# A nanobody against a STAS-like domain

The target was a STAS-like domain-containing protein from Xanthomonadaceae, or possibly one domain of it: MNKTYSIEETDLASRASAAALRNEVEDVLRSGHVVLDFKSVLSVSESYADEFFGVLIEHYSIAWVFGRLQVIGTSPEVVRTIRKAIRYRLELAERRRSRDVVLCEVKDAVRQHVAAFA

The starting binder was this nanobody: EVQLVESGGGLVQPGGSLRLSCAASGVITDYLLTGWFRQAPGKGREFVATHYSTRYGGRTNYADSVKGRFTISRDNAGNSVYLQMNSLRAEDTAVYYCLFFSLEPPEGEEELAYWGQGTQVTVSS

The predicted pose of the binder on its target:
Amino acid sequence: MNKTYSIEETDLASRASAAALRNEVEDVLRSGHVVLDFKSVLSVSESYADEFFGVLIEHYSIAWVFGRLQVIGTSPEVVRTIRKAIRYRLELAERRRSRDVVLCEVKDAVRQHVAAFA
Amino acid sequence: EVQLVESGGGLVQPGGSLRLSCAASGVITDYLLTGWFRQAPGKGREFVATHYSTRYGGRTNYADSVKGRFTISRDNAGNSVYLQMNSLRAEDTAVYYCLFFSLEPPEGEEELAYWGQGTQVTVSS
């Protein structure tokens, strides 16, 4: 139900290890709460932050993730890297949403034009 | 330091209404998302309502259990968020927490998300 993960590695850089942790944490998040303790973590790569936090918020949403997940013990640099990964994913999602609205409007205009050829 | 203070909770009968307020004590001028979560005894914290800033699409989202009954809003200055709760039911009984998620917090603030202390809402006949 509730679980605390104390991260022992000081430098988090591998997408493979990020994905492994994400999969384990995700199982707990679906039914409970998770605390990630980054007290020993000195650095996080952008790739690690994206694979862990970026993928989670894209799959579920930022509200879903951070309503269940708390990160503690982070340094200012680590926090900045995590925020950058989150921002990047949110900006991509907004660009995709804007493109999809334009495409829907084009399809509607074409549909109306075709219907007029009766 | 950013601190969030919830208010407006209390005891109310089924069918009643309450308006929750959340005020940020620091300056959160460029937030990504604000919203409300709740936690009933013995349960996990659950999503209630969120509002994304206009910079990130401006969308408002609600949990299915509260759609049509609850409305999230904020003031024009952006440091306060509100939850209007109508047609309250016993299952709405919980501690309600506000959330601010900021991507550009004030200098020296290094939290990913800011949570309030909570305000109790009790719906009982």

The site combined helices with neighbouring strands and loops. The target offered hydrophobic side chains there, including I62, F66, V71, I82 and L90, alongside the arginines R80, R83 and R87. Numbering runs sequentially along each chain, without an antibody scheme.

Every structure and outcome here was computed, and none was measured.

## The hydrophobic patch and its charged edge

We began with a double mutant, L to T at position 33 in CDR1 and L to R at position 112 in CDR3. L33 had rested on target I62, and L112 on target F66, V71 and I82. This was a poorer predicted binder, so the starting design remained the running best. The mutant could not be placed reliably on the target. Burying a charge among hydrophobic residues was a plausible cost, although the threonine may also have contributed.

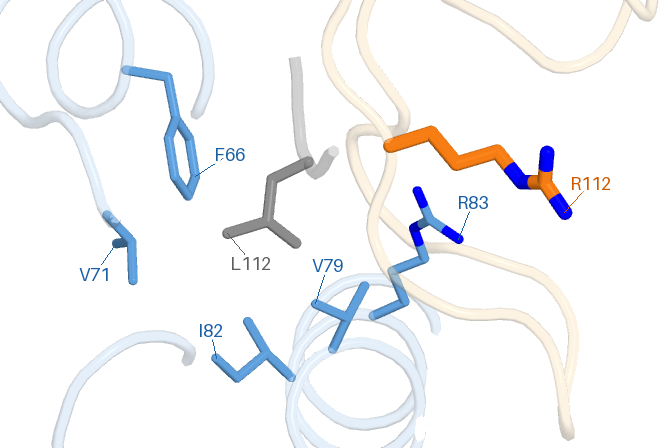
L to R at position 112, with the mutant laid onto the earlier pose, the old side chain gray, the new one orange, and target F66, V71, V79, I82 and R83 blue. These views use one predicted model apiece and draw its polar contacts as dashes; the text counts only contacts that most of the models share.

Next came E to G at position 104, where the CDR3 glutamate had formed a salt bridge with target R87. Predicted binding hardly moved, and the mutation was not kept. Glycine merely grazed target R83 and R87, and binder E110 left target P76. The bridge apparently contributed little overall, as often happens when water competes for charges.

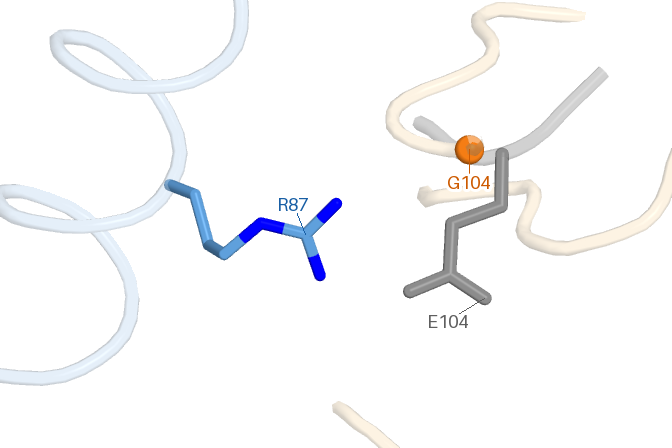
E to G at position 104, beside target R87.

## The CDR2 flank

In CDR2, Y to F at position 52 came together with G to A at position 57. The tyrosine had leaned on target I62, while the glycine had just brushed target E94. The pair was predicted to weaken binding and was dropped. No dependable pose emerged, and this mutant alone could not tell us which mutation was responsible.

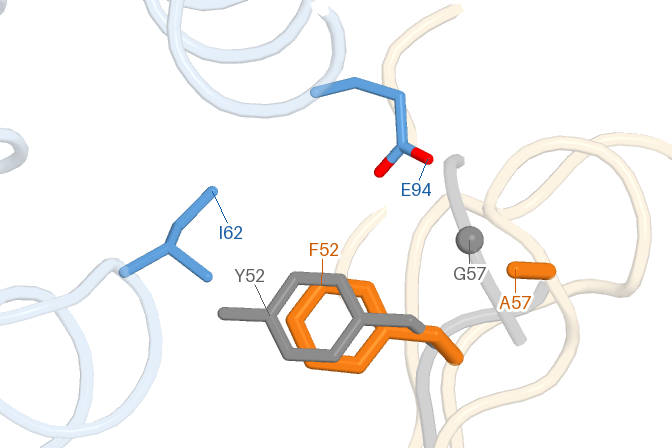
Y to F at position 52 and G to A at position 57, with target I62 and E94.

Another mutant took that same tyrosine against target I62 and changed Y to W at position 52. The predicted effect was negative, so tyrosine stayed. The placement was again uncertain. Tryptophan's larger ring system may have fitted badly, or it may have lacked something that tyrosine supplied.

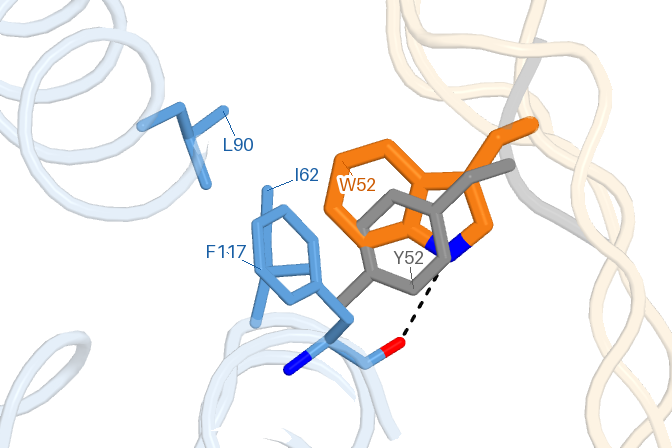
Y to W at position 52, with target I62, L90 and F117.

Then Y to F at position 52 was tried alone, removing just the hydroxyl from the ring that lay on target I62. This too made a poorer predicted binder and was set aside. With no trustworthy pose for either aromatic replacement, we could infer that the hydroxyl mattered, though the contacts did not reveal why.

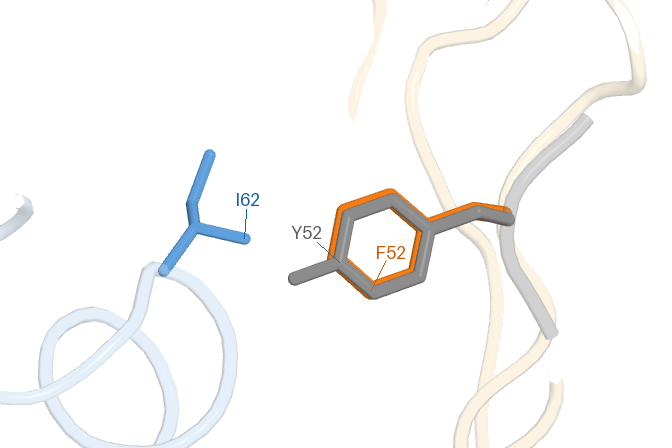
Y to F at position 52, next to target I62.

## CDR3, the target strand and the rim

Back in CDR3, E to D at position 109 shortened an acid that had only skimmed target R83. The prediction was essentially unchanged, and glutamate was retained. Aspartate made the same glancing contact, suggesting that side-chain length mattered little there.

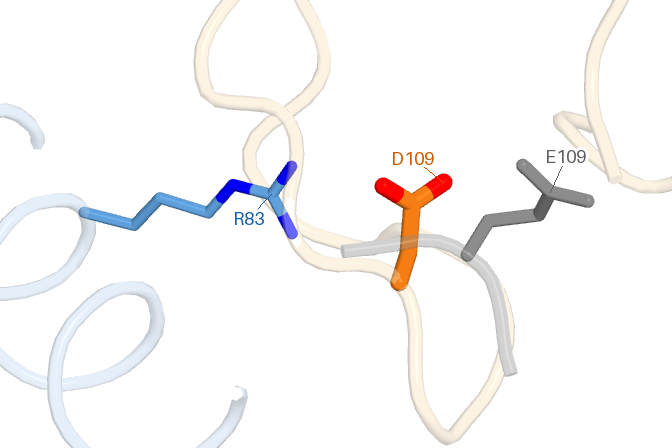
E to D at position 109, near target R83.

Further along the loop came A to Q at position 113, where alanine had had no consistent partner. The mutant was a better predicted binder and became the running best. Glutamine made hydrogen bonds to the backbone of target F66 and L69. Its amide probably satisfied main-chain groups that a methyl group could neither reach nor bond with.

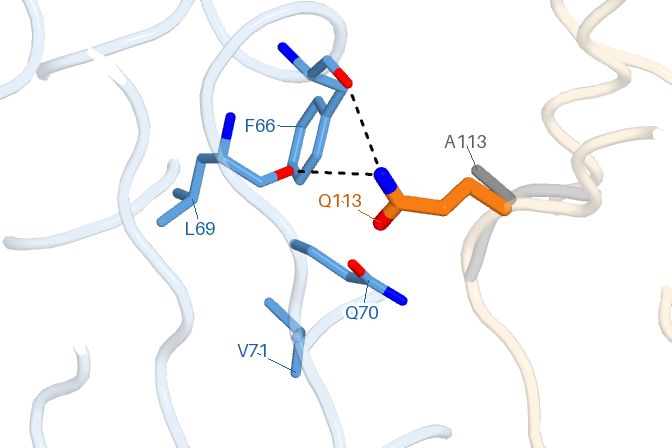
A to Q at position 113, with target F66, L69, Q70 and V71.

On that background, Y to F at position 31 in CDR1 was combined with G to S at position 57 in CDR2. Neither old residue had touched the target steadily in the running best. The predicted effect was positive, and both were carried forward. F31 still had no steady partner, while S57 lightly touched target E94. Binder L33 gained target A63, and binder L32 lost target I62. A subtle resettling of CDR1 may have helped, but neither mutation could be credited alone.

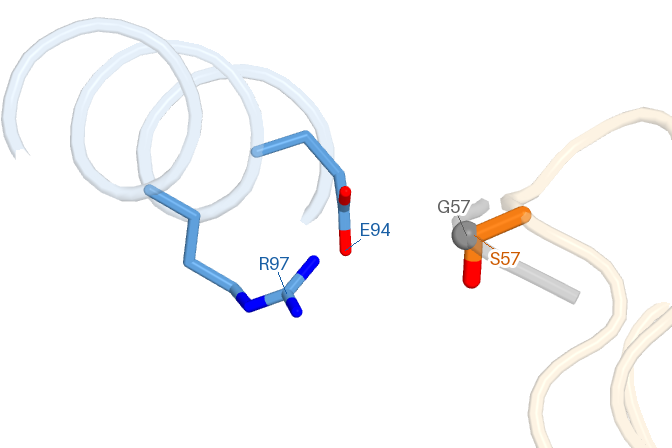
G to S at position 57, with target E94 and R97.

The next mutation was E to S at position 110. This CDR3 glutamate had lain against target P76 and bonded through its own backbone to target T74. The predicted effect was neutral, leaving the running best in place. Serine preserved both contacts, which presumably did not require a long, charged side chain.

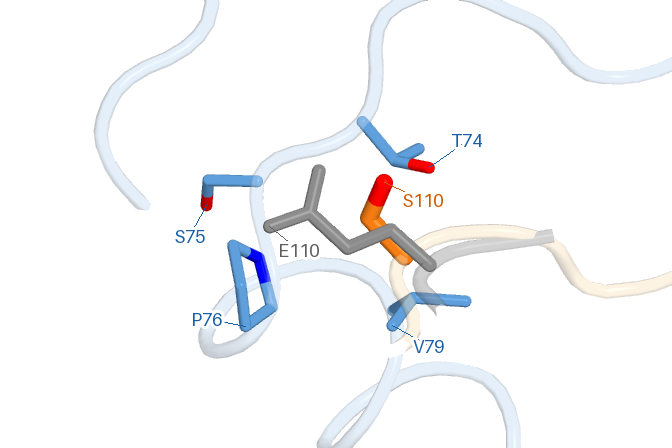
E to S at position 110, with target T74, S75, P76 and V79.

## The hydrophobic centre

We returned to the centre with L to V at position 112. By then, the leucine reached target F66, V71, V79, I82 and R83. Valine was predicted to weaken binding and was not adopted. It gained a hydrogen bond from its backbone to target R83, but stopped packing against that residue and V79. Neighbouring binder Q113 also lost its contacts with target Q70 and V71. The shorter side chain probably filled the space less well and disturbed its neighbour.

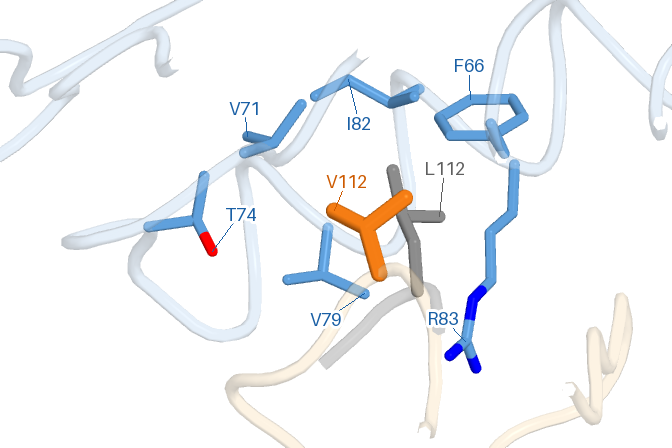
L to V at position 112, among target F66, V71, T74, V79, I82 and R83.

In CDR1, L to V at position 33 trimmed a side chain that had spanned target I62 and A63. The result was a poorer predicted binder, so leucine stayed. Valine held only I62, and although binder T50 picked up target A63, that apparently did not make up for leucine's reach.

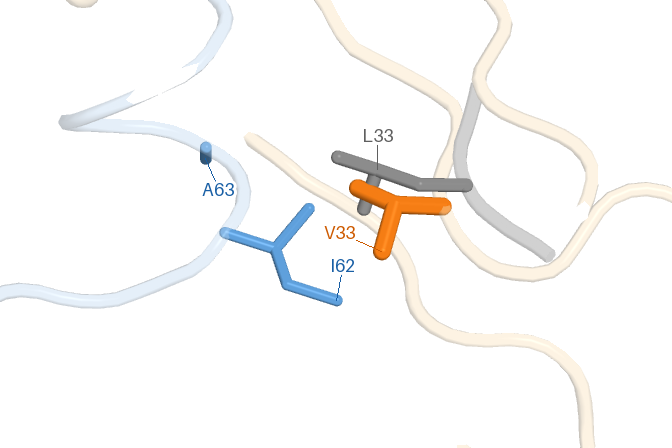
L to V at position 33, with target I62 and A63.

Then F to W at position 101 enlarged a CDR3 ring that had sat on target I62, F66 and I86. The predicted effect was strongly negative, and the mutant was discarded. Tryptophan kept those partners and added target R83, and other contacts appeared elsewhere. However, binder L103 lost target I86, and binder Q113 lost target Q70 and V71. The extra bulk seemed to win contacts by displacing more valuable ones.

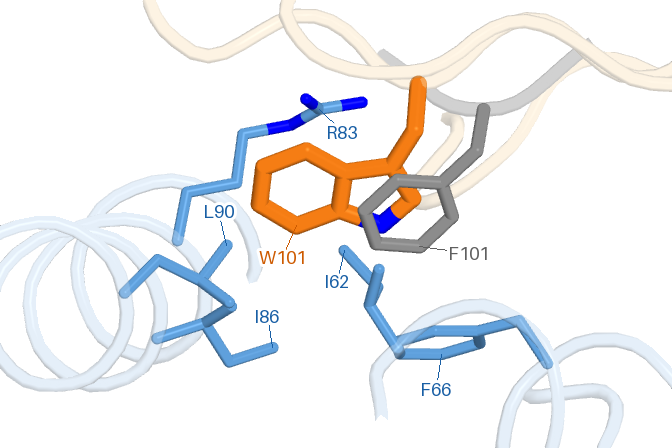
F to W at position 101, with target I62, F66, R83, I86 and L90.

## Along the arginine-rich helix

P to V at position 106 replaced a CDR3 proline that had made no lasting contact with the target. This was predicted to strengthen binding, and the mutant became the running best. Valine had no regular partner either, but its surroundings changed. Binder E104 gained a backbone hydrogen bond to target R83, binder E110 reached target V79, and binder T50 met target A63. Binder R59 no longer sat near the like charge of target R97, while binder L32 and P105 lost some packing. Releasing proline's constraint may have let the loop settle differently.

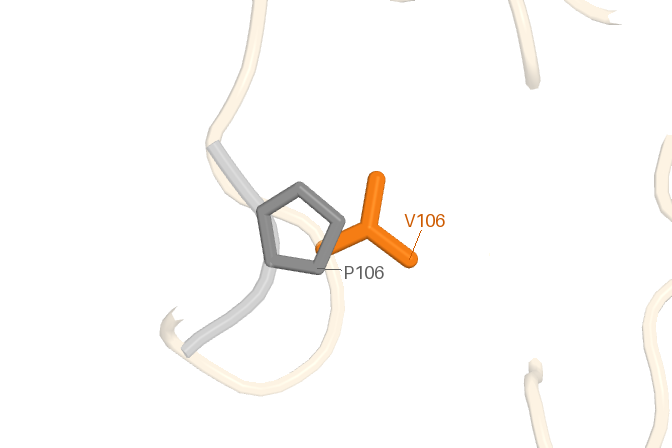
P to V at position 106, with no target residue near enough to be drawn.

Another double mutant joined Y to L at position 52 with E to S at position 110. At this stage Y52 only brushed target S61, I62 and A63, whereas E110 lay against target P76, V79 and R80 and formed salt bridges with R80 and R83. Together the mutations gave a poorer predicted binder, and neither was kept. L52 grazed target E94, and S110 made hydrogen bonds with target T74. Amid other shifts, binder Y56 left target L90, and binder E104 lost its bridge to target R87. Serine had been tolerated earlier, when E110 had no salt bridges to lose, so the cost could have come from either position.

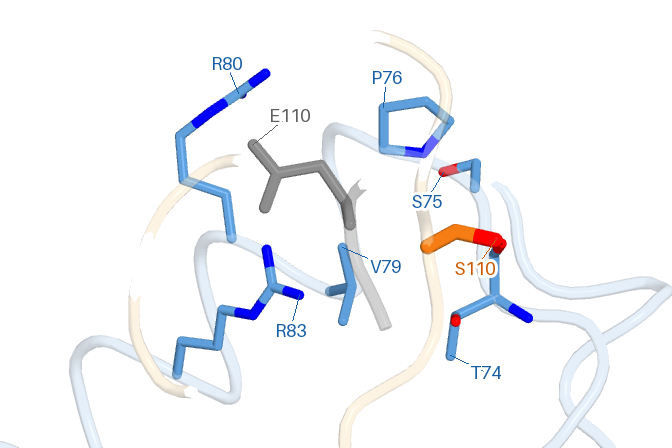
E to S at position 110, with target T74, S75, P76, V79, R80 and R83.

Next was P to D at position 105, where proline had been in marginal contact with target R83. The predicted effect was positive, giving a new running best. Aspartate nestled against target R80 and formed salt bridges with R83 and R87. Binder E104 and E110 gave up their respective bridges to target R87 and R80, while binder E109 and E110 gained backbone hydrogen bonds and binder L112 regained target V71. An acid at this position probably met the arginine cluster with better geometry.

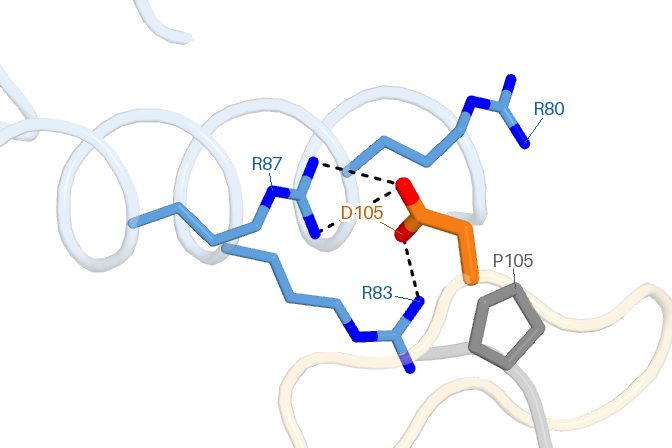
P to D at position 105, with target R80, R83 and R87.

In CDR2, Y to R at position 56 replaced a ring that had rested on target L90. It was predicted to weaken binding greatly, and tyrosine was retained. Arginine found no stable partner, and binder L112 lost its packing against target R83. Removing a hydrophobic contact while adding positive charge near an arginine-rich helix may explain the loss.

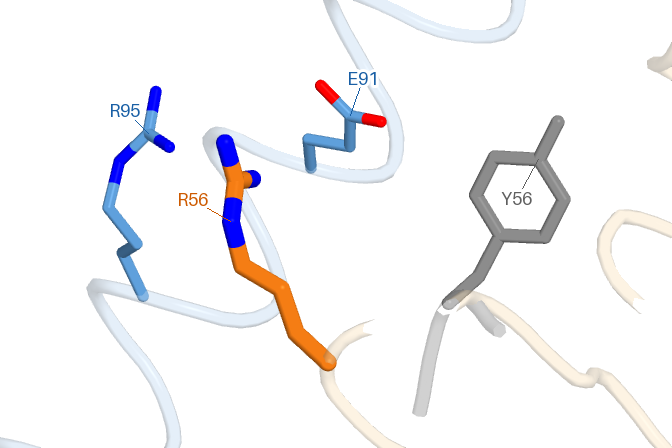
Y to R at position 56, with the old binder laid onto the new pose and target E91 and R95 drawn.

In CDR3, F to V at position 101 was paired with S to N at position 102. The phenylalanine had contacted target I62 and F66, and the serine had skimmed target R83. Predicted binding stayed about level, and the pair was not carried forward. V101 kept both partners, and the N102 backbone bonded to target R83. Binder F37 and F47 took over target A63 from binder T50, and binder L99 reached target F66. These adjustments may have offset the smaller side chain.

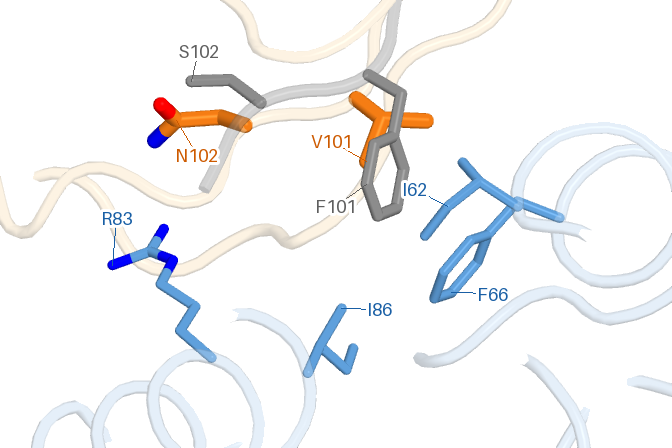
F to V at position 101 and S to N at position 102, with target I62, F66, R83 and I86.

## The whole interface

The best design overall was this one: EVQLVESGGGLVQPGGSLRLSCAASGVITDFLLTGWFRQAPGKGREFVATHYSTRYSGRTNYADSVKGRFTISRDNAGNSVYLQMNSLRAEDTAVYYCLFFSLEDVEGEEELQYWGQGTQVTVSS

It carried Y to F at position 31, G to S at position 57, P to D at position 105, P to V at position 106 and A to Q at position 113. It was a far better predicted binder than the start, with a confidently modelled interface.

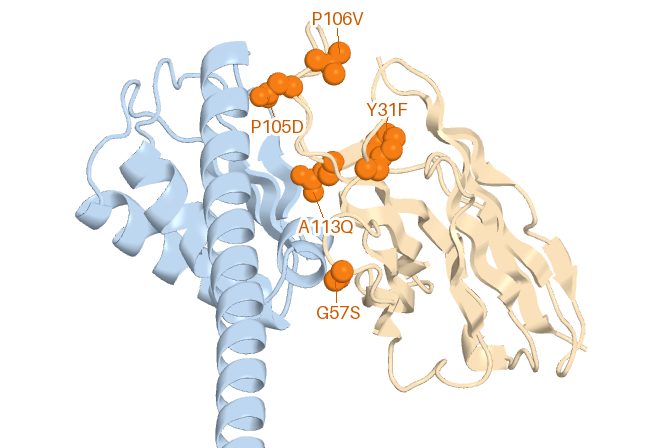
The final complex, with the target pale blue, the binder pale orange and the side chains that differ from the start as orange spheres.

So what did this target want? The predictions favored a closely fitted hydrophobic centre, with leucines at binder positions 33 and 112 and phenylalanine at 101, where valine was tolerated alongside N102. Around it, they favored glutamine at 113 to bond with the target's backbone, aspartate at 105 to meet the arginines, and valine over proline at 106. Tyrosine was preferred at 52 and 56, and F31 and S57 helped when introduced together.

They argued against shortening either leucine, crowding position 101 with tryptophan, swapping Y52 for F or W, and putting arginine at 56 or, less certainly, at 112.